The target is a ThiS family protein from Hydrocarboniphaga: MESMNTITIRFWGITARLAGAEQRVLQLSAGARVADAVEHLRLDATLSGELPRCAYAVGDDMVGLDHPLADGDELSVLPPVSGG

The starting antibody Fv, with heavy (H:) and light (L:) chains each numbered sequentially: VH: DVQLQESGPSLVKPSQTLSLTCSVTGDSITSDDWSWIRKFPGNRLEYMGYVNYLGMIFYNPSLKSRISITRDTSKNQYYLDLNSVTTEDTATYYCANLNRGYWGQGTLVTVSA VL: DIVLTQSPATLSVTPGNSVSLSCRASQSISDFLHWYQQKSHESPRLLIKYADELESGIPSRFRGRGRGTRFRLSINSVETEDFGMYFCQQSYDLPPTFGGGTKLEIK

In silico complex, binder last:
Amino acid sequence: MESMNTITIRFWGITARLAGAEQRVLQLSAGARVADAVEHLRLDATLSGELPRCAYAVGDDMVGLDHPLADGDELSVLPPVSGG
Amino acid sequence: DVQLQESGPSLVKPSQTLSLTCSVTGDSITSDDWSWIRKFPGNRLEYMGYVNYLGMIFYNPSLKSRISITRDTSKNQYYLDLNSVTTEDTATYYCANLNRGYWGQGTLVTVSA
Amino acid sequence: DIVLTQSPATLSVTPGNSVSLSCRASQSISDFLHWYQQKSHESPRLLIKYADELESGIPSRFRGRGRGTRFRLSINSVETEDFGMYFCQQSYDLPPTFGGGTKLEIK
Repeated sequence: MESMNTITIRFWGITARLAGAEQRVLQLSAGARVADAVEHLRLDATLSGELPRCAYAVGDDMVGLDHPLADGDELSVLPPVSGG
Repeated sequence: DVQLQESGPSLVKPSQTLSLTCSVTGDSITSDDWSWIRKFPGNRLEYMGYVNYLGMIFYNPSLKSRISITRDTSKNQYYLDLNSVTTEDTATYYCANLNRGYWGQGTLVTVSA
Repeated sequence: DIVLTQSPATLSVTPGNSVSLSCRASQSISDFLHWYQQKSHESPRLLIKYADELESGIPSRFRGRGRGTRFRLSINSVETEDFGMYFCQQSYDLPPTFGGGTKLEIK
């Protein structure tokens, strides 16, 4: 039996609009990383086109795709700041 | 136009803290992401970290125990502190906005006894 | 960390000729590859972002292409102002990383 972690996804800017919500909850296997959460979100066709250019944060820390996720973590999905 | 200017000491002794300021003009630092990058002798570039438009921080894990990046939105400045420096920290330090490709002119910091 | 390998390390060219510079990533980075020019005693200048998007103010003789692990920067009819260092940089994952550079010099 594999343990599941509950991860809260927080959407910012255009990603909140595309998601239709400011938050979603995901269940991920223990040992999951940011990349795993992103792959779950990519299944949503409305988000999938925007996700490749997003940045990610856990709490107040910007993190990479290989960052481990713990039960109860809040993962922010941050769209790019538009360049000029 | 957006401009970035590094300021701080050009010589730091080993074990001390290297402290630099980046002054930004032409845009608010709350509207974008702002980075510190250094270039070693031999042209190797290393990304040190950044502060994003919300004030969230990234530090390169290779530096995480020694690096601090902060900002002062009222002065439109952001800062680098690198603790416990050694001669291997001798480099040209740049502040940069990578999203728009703007870099400061760079400041050479030499770490020497 | 994602390693970017640039080749050649040095490229000697006569003005008027065309060149192509290579950047190879240690894993797929999609199109999250950017090109910078750095001339002597100057700060880096962004030329191309997202593999092929030419920055405003950059001459059209510069062209980028590639996706995944292999990227190229082309300069048609090199001008004397083009000599200097060229770096690729990836923004696919943290930390952002840079290639070792290609020095473009007069033949």

Every structure and binding outcome here comes from computation rather than experiment.

## Heavy chain 58

What's the verdict on H:F58Y, which adds a hydroxyl to a CDR-H2 ring resting on the target's Met62? Predicted binding shows no real change. H:Tyr58 keeps that contact, and H:Asp32 now meets the target's Val81. The ring probably does the work with or without a hydroxyl. The starting design remains the parent, our running best.

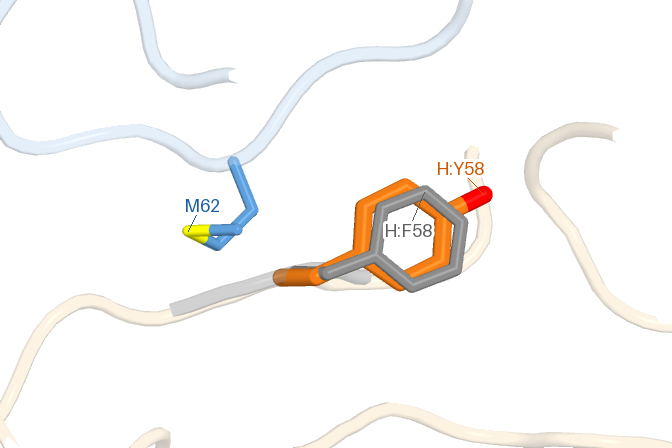
H:F58Y beside the target's Met62, with the old side chain gray, the new one orange and target residues blue. In every panel, a dashed line is a polar contact in that particular model; the text counts only contacts that most of the models share.

## Light chain 94

L:Leu94, in CDR-L3, lies against the target's Met62, Val63 and Gly64. Is binding worse or better with L:L94V? Worse, by prediction, and the edit is dropped. The variant has no reliable docked structure to inspect, but valine's shorter, early-branching side chain may fit this loop poorly.

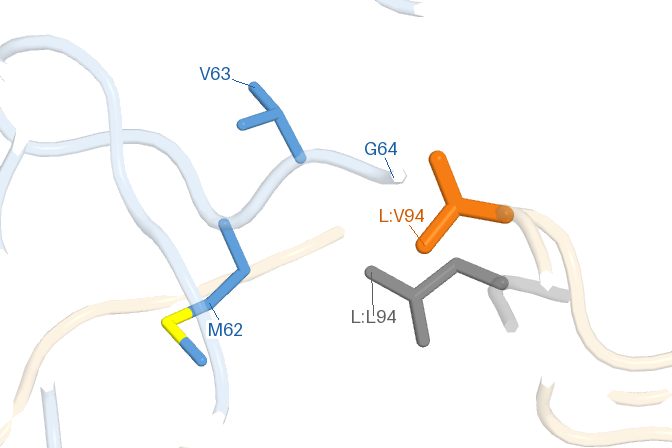
L:L94V with the target's Met62, Val63 and Gly64.

## Light chain 32

Does L:F32M, replacing a CDR-L1 ring that sits against the target's helical Pro52 and Arg53, weaken the interaction? No, the modelled interaction tightens, and this variant becomes the parent. L:Met32 touches the same residues, so the benefit may come from removing a bulky, rigid ring beside the helix.

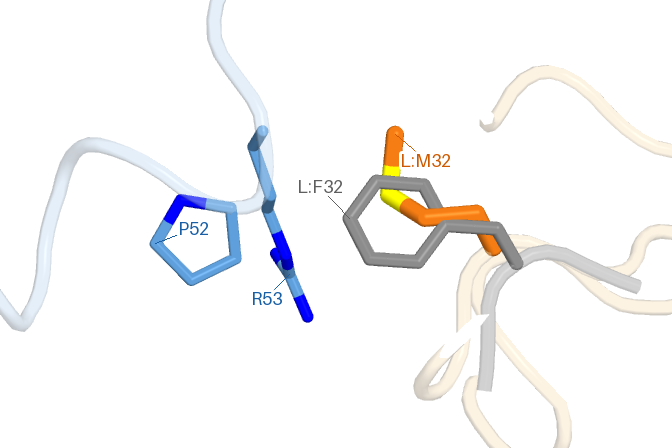
L:F32M next to the target's Pro52 and Arg53.

## Light chain 96

L:Pro96, in CDR-L3, has no lasting contact with the target. What happens with L:P96Y? Predicted binding increases, and the edit is kept. L:Tyr96 makes no consistent contact either, and L:Leu94 loses the target's Gly64. The contacts don't explain the gain, though replacing proline could change how the loop sits.

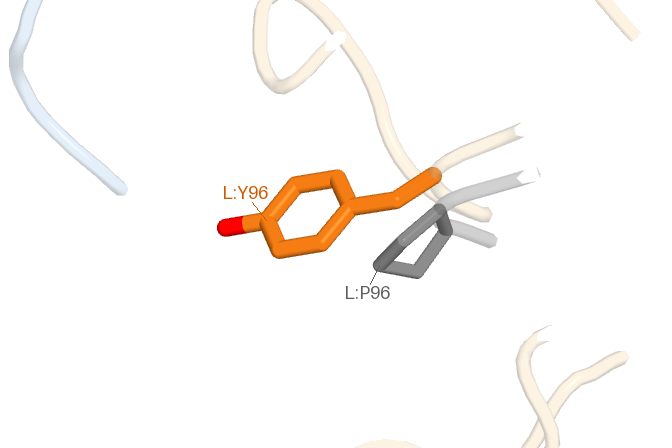
L:P96Y, with no target residue near enough to draw.

## Heavy chain 50 and light chain 92

H:Tyr50, in CDR-H2, touches the target's Met62, while L:Tyr92, in CDR-L3, touches its Leu65. How does H:Y50Q + L:Y92F affect affinity? Computed affinity increases, and both edits join the parent.

Each new residue keeps its predecessor's partner. H:Asn52 takes over from H:Met56 against Met62, H:Asp32 gains the target's Val81, and L:Asp93 no longer sits near the like-charged target Asp66. A slimmer glutamine may let the heavy chain settle more comfortably, but this variant cannot separate the two edits.

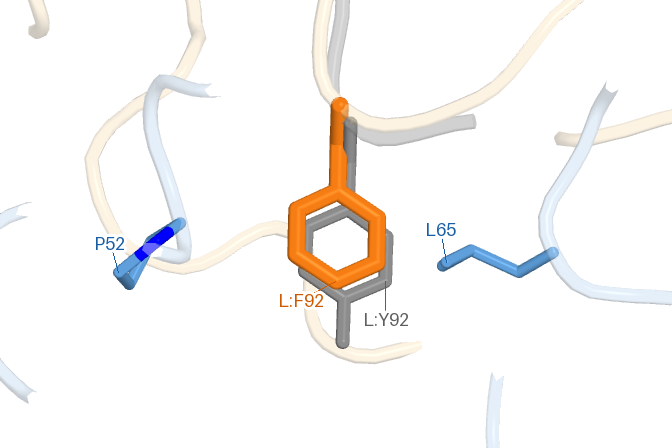
The L:Y92F edit beside the target's Pro52 and Leu65.

## Heavy chain 52

H:Asn52, in CDR-H2, now rests on the target's Met62. Is H:N52D a favorable change? No, it is predicted to be strongly unfavorable, and it is discarded. H:Asp52 still touches Met62 and has nearly the same shape, which points to charge as the problem. A carboxylate is costly to bury against a hydrophobic side chain.

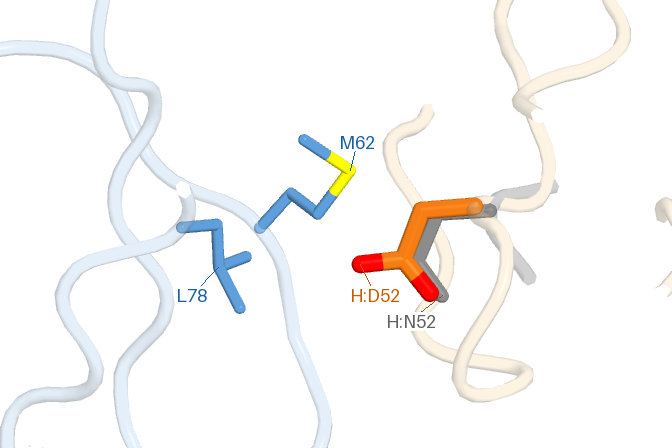
H:N52D with the target's Met62 and Leu78.

## Light chain 92

What's the verdict on L:F92Y, which restores the hydroxyl to the ring lying on the target's Leu65? Modelled binding is about the same, so the parent keeps phenylalanine. L:Tyr92 holds the same contact. Since either ring serves, the earlier paired gain probably belongs to H:Y50Q.

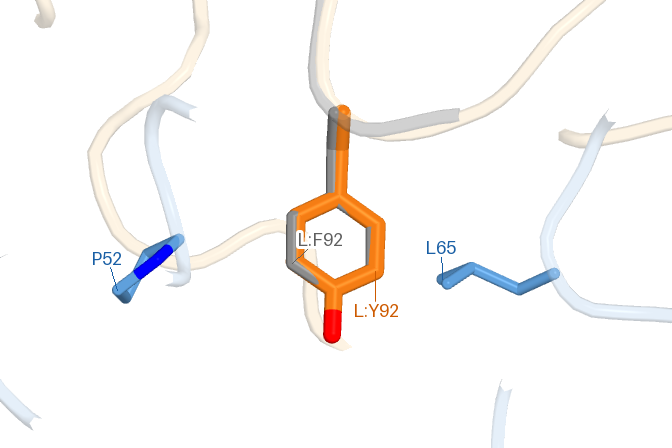
L:F92Y near the target's Pro52 and Leu65.

## Heavy chain 100

H:Arg100, in CDR-H3, has no regular partner on the target. Is binding worse or better with H:R100N? Neither: the prediction is essentially unchanged, and the parent stands. H:Asn100 also finds no partner, suggesting that the interface depends little on the length or charge here.

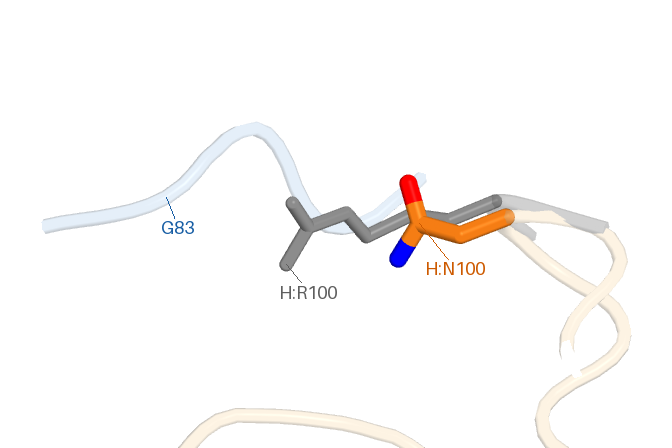
H:R100N and the target's Gly83.

## Light chain 94 again

In the parent, L:Leu94 touches the target's Met62 and Val63. Does L:L94I weaken the interaction? Yes, the predicted interaction weakens, so leucine stays. L:Ile94 keeps those contacts and adds the target's Gly64, a reminder that touching more need not mean fitting better. Isoleucine and valine both branch at the beta carbon, next to the backbone, and that shape may suit this site poorly.

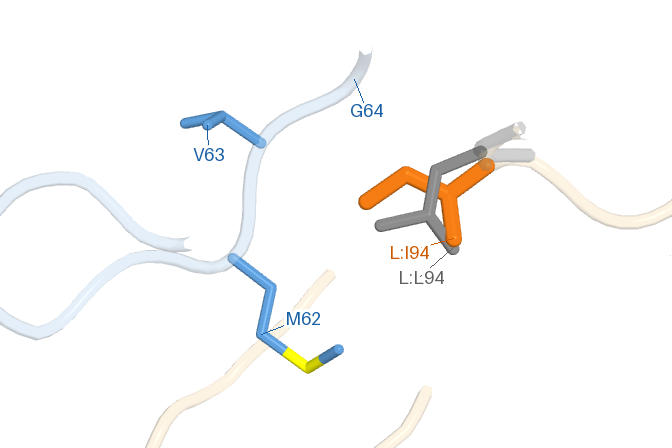
L:L94I against the target's Met62, Val63 and Gly64.

## Heavy chain 54

H:Leu54, in CDR-H2, leans on Trp12 in a target strand. What happens with H:L54V? Computed binding decreases, and the edit is left behind. H:Val54 still reaches Trp12, but being a carbon shorter, it likely covers the broad indole ring less well.

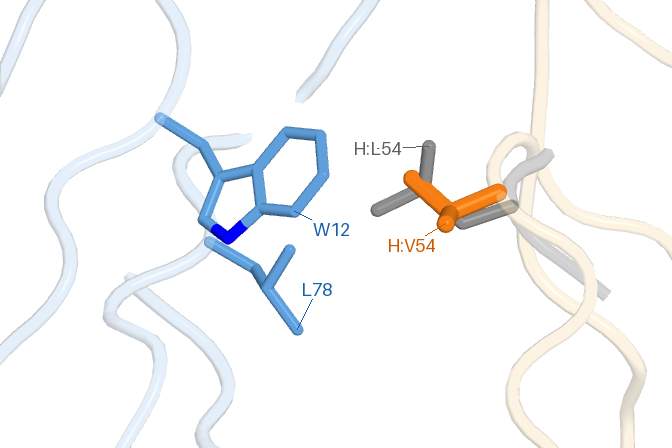
H:L54V beside the target's Trp12 and Leu78.

## Heavy chain 50, 57 and 100

H:Gln50 touches the target's Met62, H:Ile57 forms backbone-to-backbone hydrogen bonds with its Asp60 and Met62, and H:Arg100 has no stable contact. What does H:Q50Y + H:I57L + H:R100N do to affinity? Predicted affinity decreases, and none of the edits is kept.

H:Leu57 preserves the hydrogen bonds, H:Tyr50 touches Met62, and H:Asn100 grazes the target's Gly83. H:Met56 returns to Met62 while H:Asn52 leaves it, reversing the exchange seen when glutamine arrived. That makes tyrosine a plausible cause, although H:I57L may contribute.

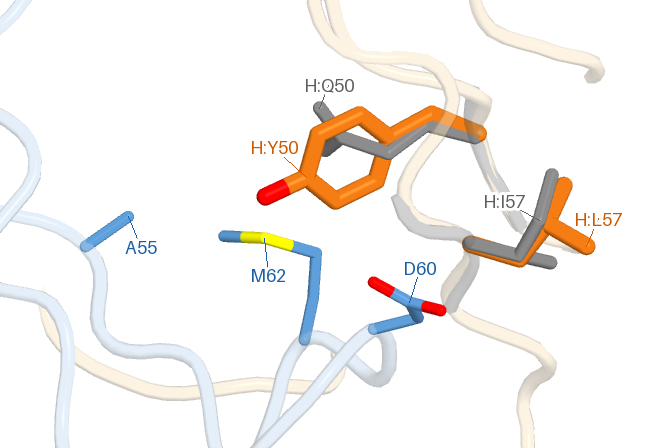
H:Q50Y + H:I57L with the target's Ala55, Asp60 and Met62.

## Light chain 93

L:Asp93, in CDR-L3, lies against the target's Leu65 and hydrogen-bonds to its backbone. Would L:D93T be favorable? No, the prediction is unfavorable, and aspartate is retained. L:Thr93 keeps both interactions, so the contacts give no clear reason. A carboxylate may simply be a better hydrogen-bond partner here than a hydroxyl.

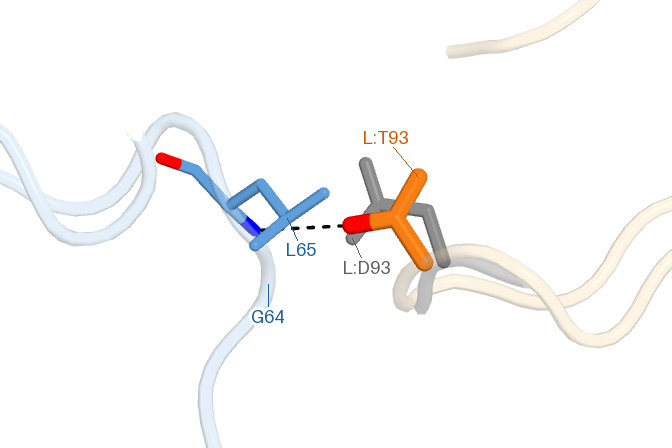
L:D93T next to the target's Gly64 and Leu65.

## Heavy chain 57 and 58, light chain 31

H:Ile57 pairs its backbone with the target's Asp60 and Met62, H:Phe58 rests on Met62, and L:Asp31, in CDR-L1, forms a salt bridge with the target's Arg53. What's the verdict on H:I57F + H:F58I + L:D31T? Predicted binding is much weaker, and the parent is unchanged.

No dependable binding arrangement emerges, so the new contacts are unknown. The variant removes a ring from Met62, removes a charge from beside Arg53 and adds bulk at the backbone pairing. Any of these could be responsible.

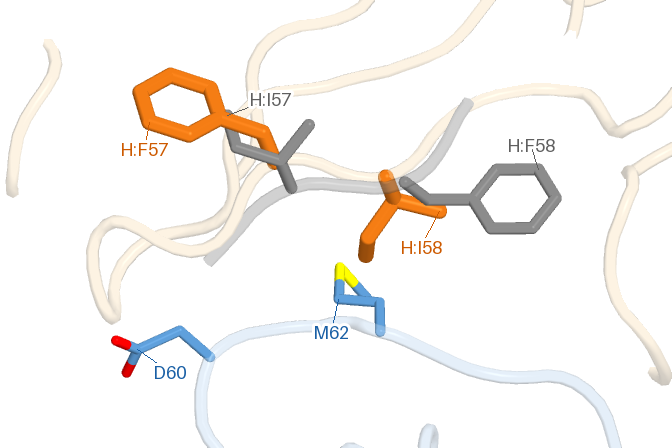
H:I57F + H:F58I laid onto the parent's pose, with the target's Asp60 and Met62.

## Heavy chain 32 and 99, light chain 52

H:Asp32, in CDR-H1, sits against the target's Val81, which H:Asn99 in CDR-H3 only brushes. L:Asp52, in CDR-L2, has no consistent contact. Is binding worse or better with H:D32G + H:N99A + L:D52S? Worse in the model, so all three are dropped.

H:Gly32 just skims Val81, while H:Ala99 and L:Ser52 have no firm hold on the target. Thinner packing around Val81 is a reasonable explanation, though no single edit can be blamed.

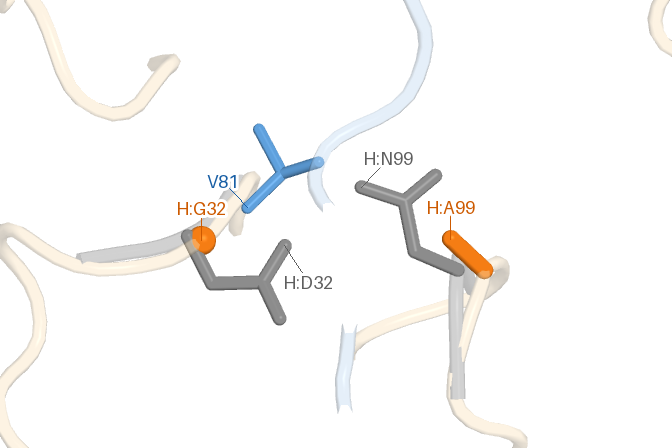
H:D32G + H:N99A around the target's Val81.

## Light chain 53

L:Glu53, in CDR-L2, also forms a salt bridge with the target's Arg53. Does L:E53D weaken the interaction? No, the computed interaction is essentially unaffected, and the parent keeps glutamate. The shorter L:Asp53 loses the bridge, which suggests it adds little, perhaps because L:Asp31 already pairs with the arginine.

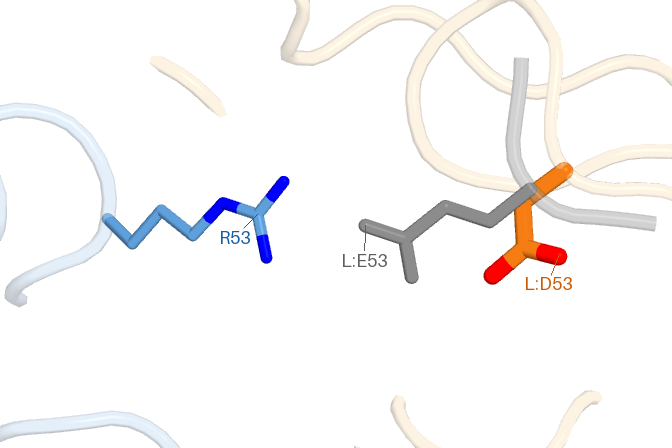
L:E53D and the target's Arg53.

## Heavy chain 100, light chain 32 and 92

L:Met32 touches the target's Pro52 and Arg53, L:Phe92 touches its Leu65, and H:Arg100 has no settled contact. What happens with H:R100N + L:M32A + L:F92Y? Predicted binding increases, and all three edits pass into the parent.

L:Ala32 only grazes Pro52, L:Tyr92 now reaches Pro52 as well as Leu65, and H:Asn100 remains without a partner. The other two edits were each neutral alone, which points toward L:M32A, though it is untested by itself and the combination may matter. A small residue could leave room for the tyrosine to meet the helix, consistent with the earlier gain from replacing L:Phe32.

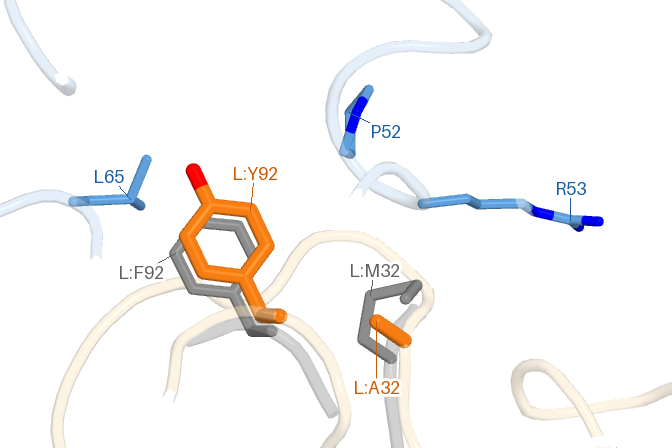
L:M32A + L:F92Y with the target's Pro52, Arg53 and Leu65.

## Heavy chain 56

H:Met56, in CDR-H2, reaches Ala57 in a target strand and Asp60 in the following loop. How does H:M56V affect affinity? Modelled affinity falls sharply, and methionine stays.

H:Val56 loses Ala57 and lies against the target's Asp60, Asp61 and Met62, while H:Ile57 loses its backbone hydrogen bond to Asp60. The short, branched side chain probably cannot reach the strand and disturbs the backbone pairing next door.

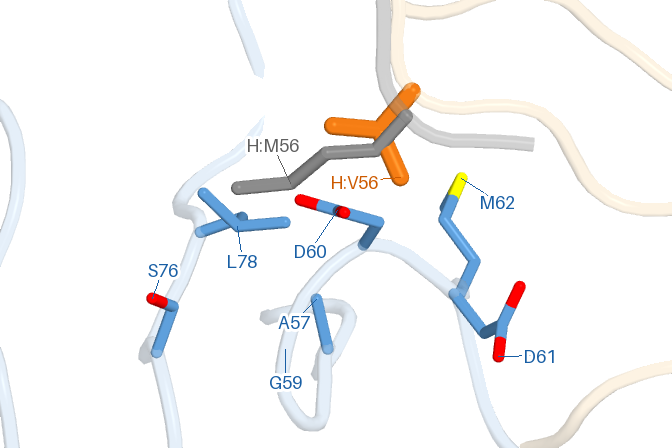
H:M56V among target residues including Ala57, Asp60, Asp61 and Met62.

## Heavy chain 33 and light chain 50

H:Asp33, in CDR-H1, makes only glancing contact with the target's Val81, and L:Tyr50, in CDR-L2, lies against its Arg53. Is H:D33Y + L:Y50R a favorable change? No, it is predicted to be very unfavorable, and neither edit is kept.

H:Tyr33 packs against the target's Ala55, Met62 and Pro80 and hydrogen-bonds to the backbone of Leu78 and Pro79. H:Tyr53 and H:Met56 gain contacts too. However, L:Arg50 puts a positive charge beside Arg53, the L:Asp31 salt bridge disappears, and L:Ser30 and H:Asp32 lose the target's Pro52 and Val81, respectively. Repulsion plausibly outweighs the new packing, but the bulky tyrosine could also be shifting the binder.

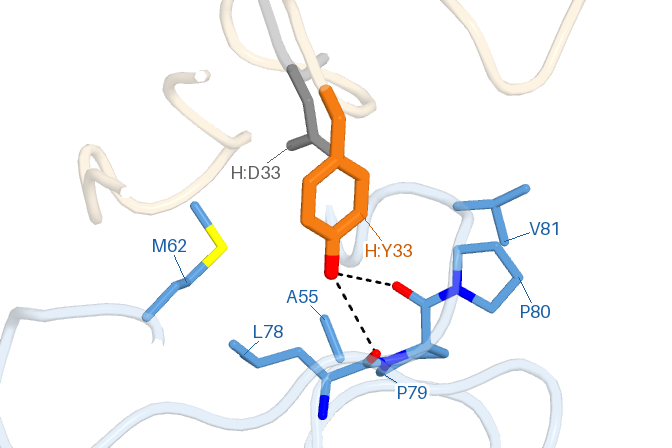
The H:D33Y edit with the target's Ala55, Met62 and Leu78 through Val81.

## What the target wants

The best design overall comes from the H:R100N + L:M32A + L:F92Y variant. Relative to the start it carries H:Y50Q + H:R100N + L:F32A + L:P96Y, and it is predicted to bind far better, with a confidently modelled interface.

Its sequence is: VH: DVQLQESGPSLVKPSQTLSLTCSVTGDSITSDDWSWIRKFPGNRLEYMGQVNYLGMIFYNPSLKSRISITRDTSKNQYYLDLNSVTTEDTATYYCANLNNGYWGQGTLVTVSA VL: DIVLTQSPATLSVTPGNSVSLSCRASQSISDALHWYQQKSHESPRLLIKYADELESGIPSRFRGRGRGTRFRLSINSVETEDFGMYFCQQSYDLPYTFGGGTKLEIK

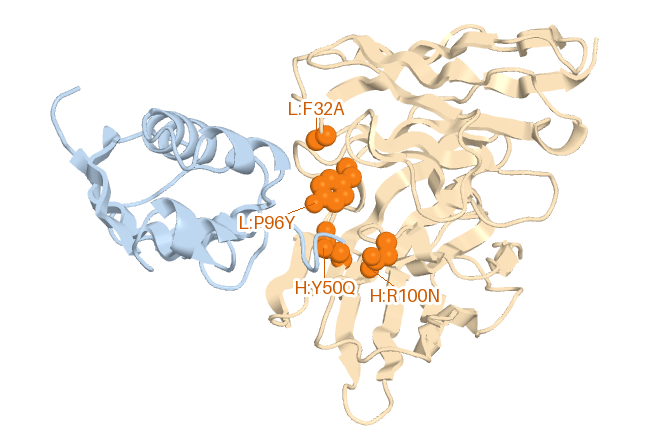
The final complex, with the target pale blue, the binder pale orange and side chains that differ from the start as orange spheres.

Around the target's Met62, the predictions favor uncharged packing: H:Gln50, H:Asn52, phenylalanine or tyrosine at H:58, and L:Leu94. They favor the long H:Met56 reaching the target's Ala57, with the backbone of H:Ile57 paired to Asp60 and Met62. Nearby, H:Leu54 covers the target's Trp12, while H:Asp32 and H:Tyr53 meet its Val81.

At the target's Pro52 and Arg53, the preferred arrangement is a small residue at L:32, with L:Tyr50 and the acidic L:Asp31 beside the arginine. The salt bridge from L:Glu53 appears dispensable. The target's Leu65 is served by an aromatic ring at L:92 and a hydrogen bond from L:Asp93, and tyrosine beats proline at L:96 without any steady contact.

The predictions argue against negative charge at H:52 and, less certainly, positive charge facing Arg53. They also disfavor the beta-branched replacements tried at H:54, H:56, L:93 and L:94, even where these keep or add contacts.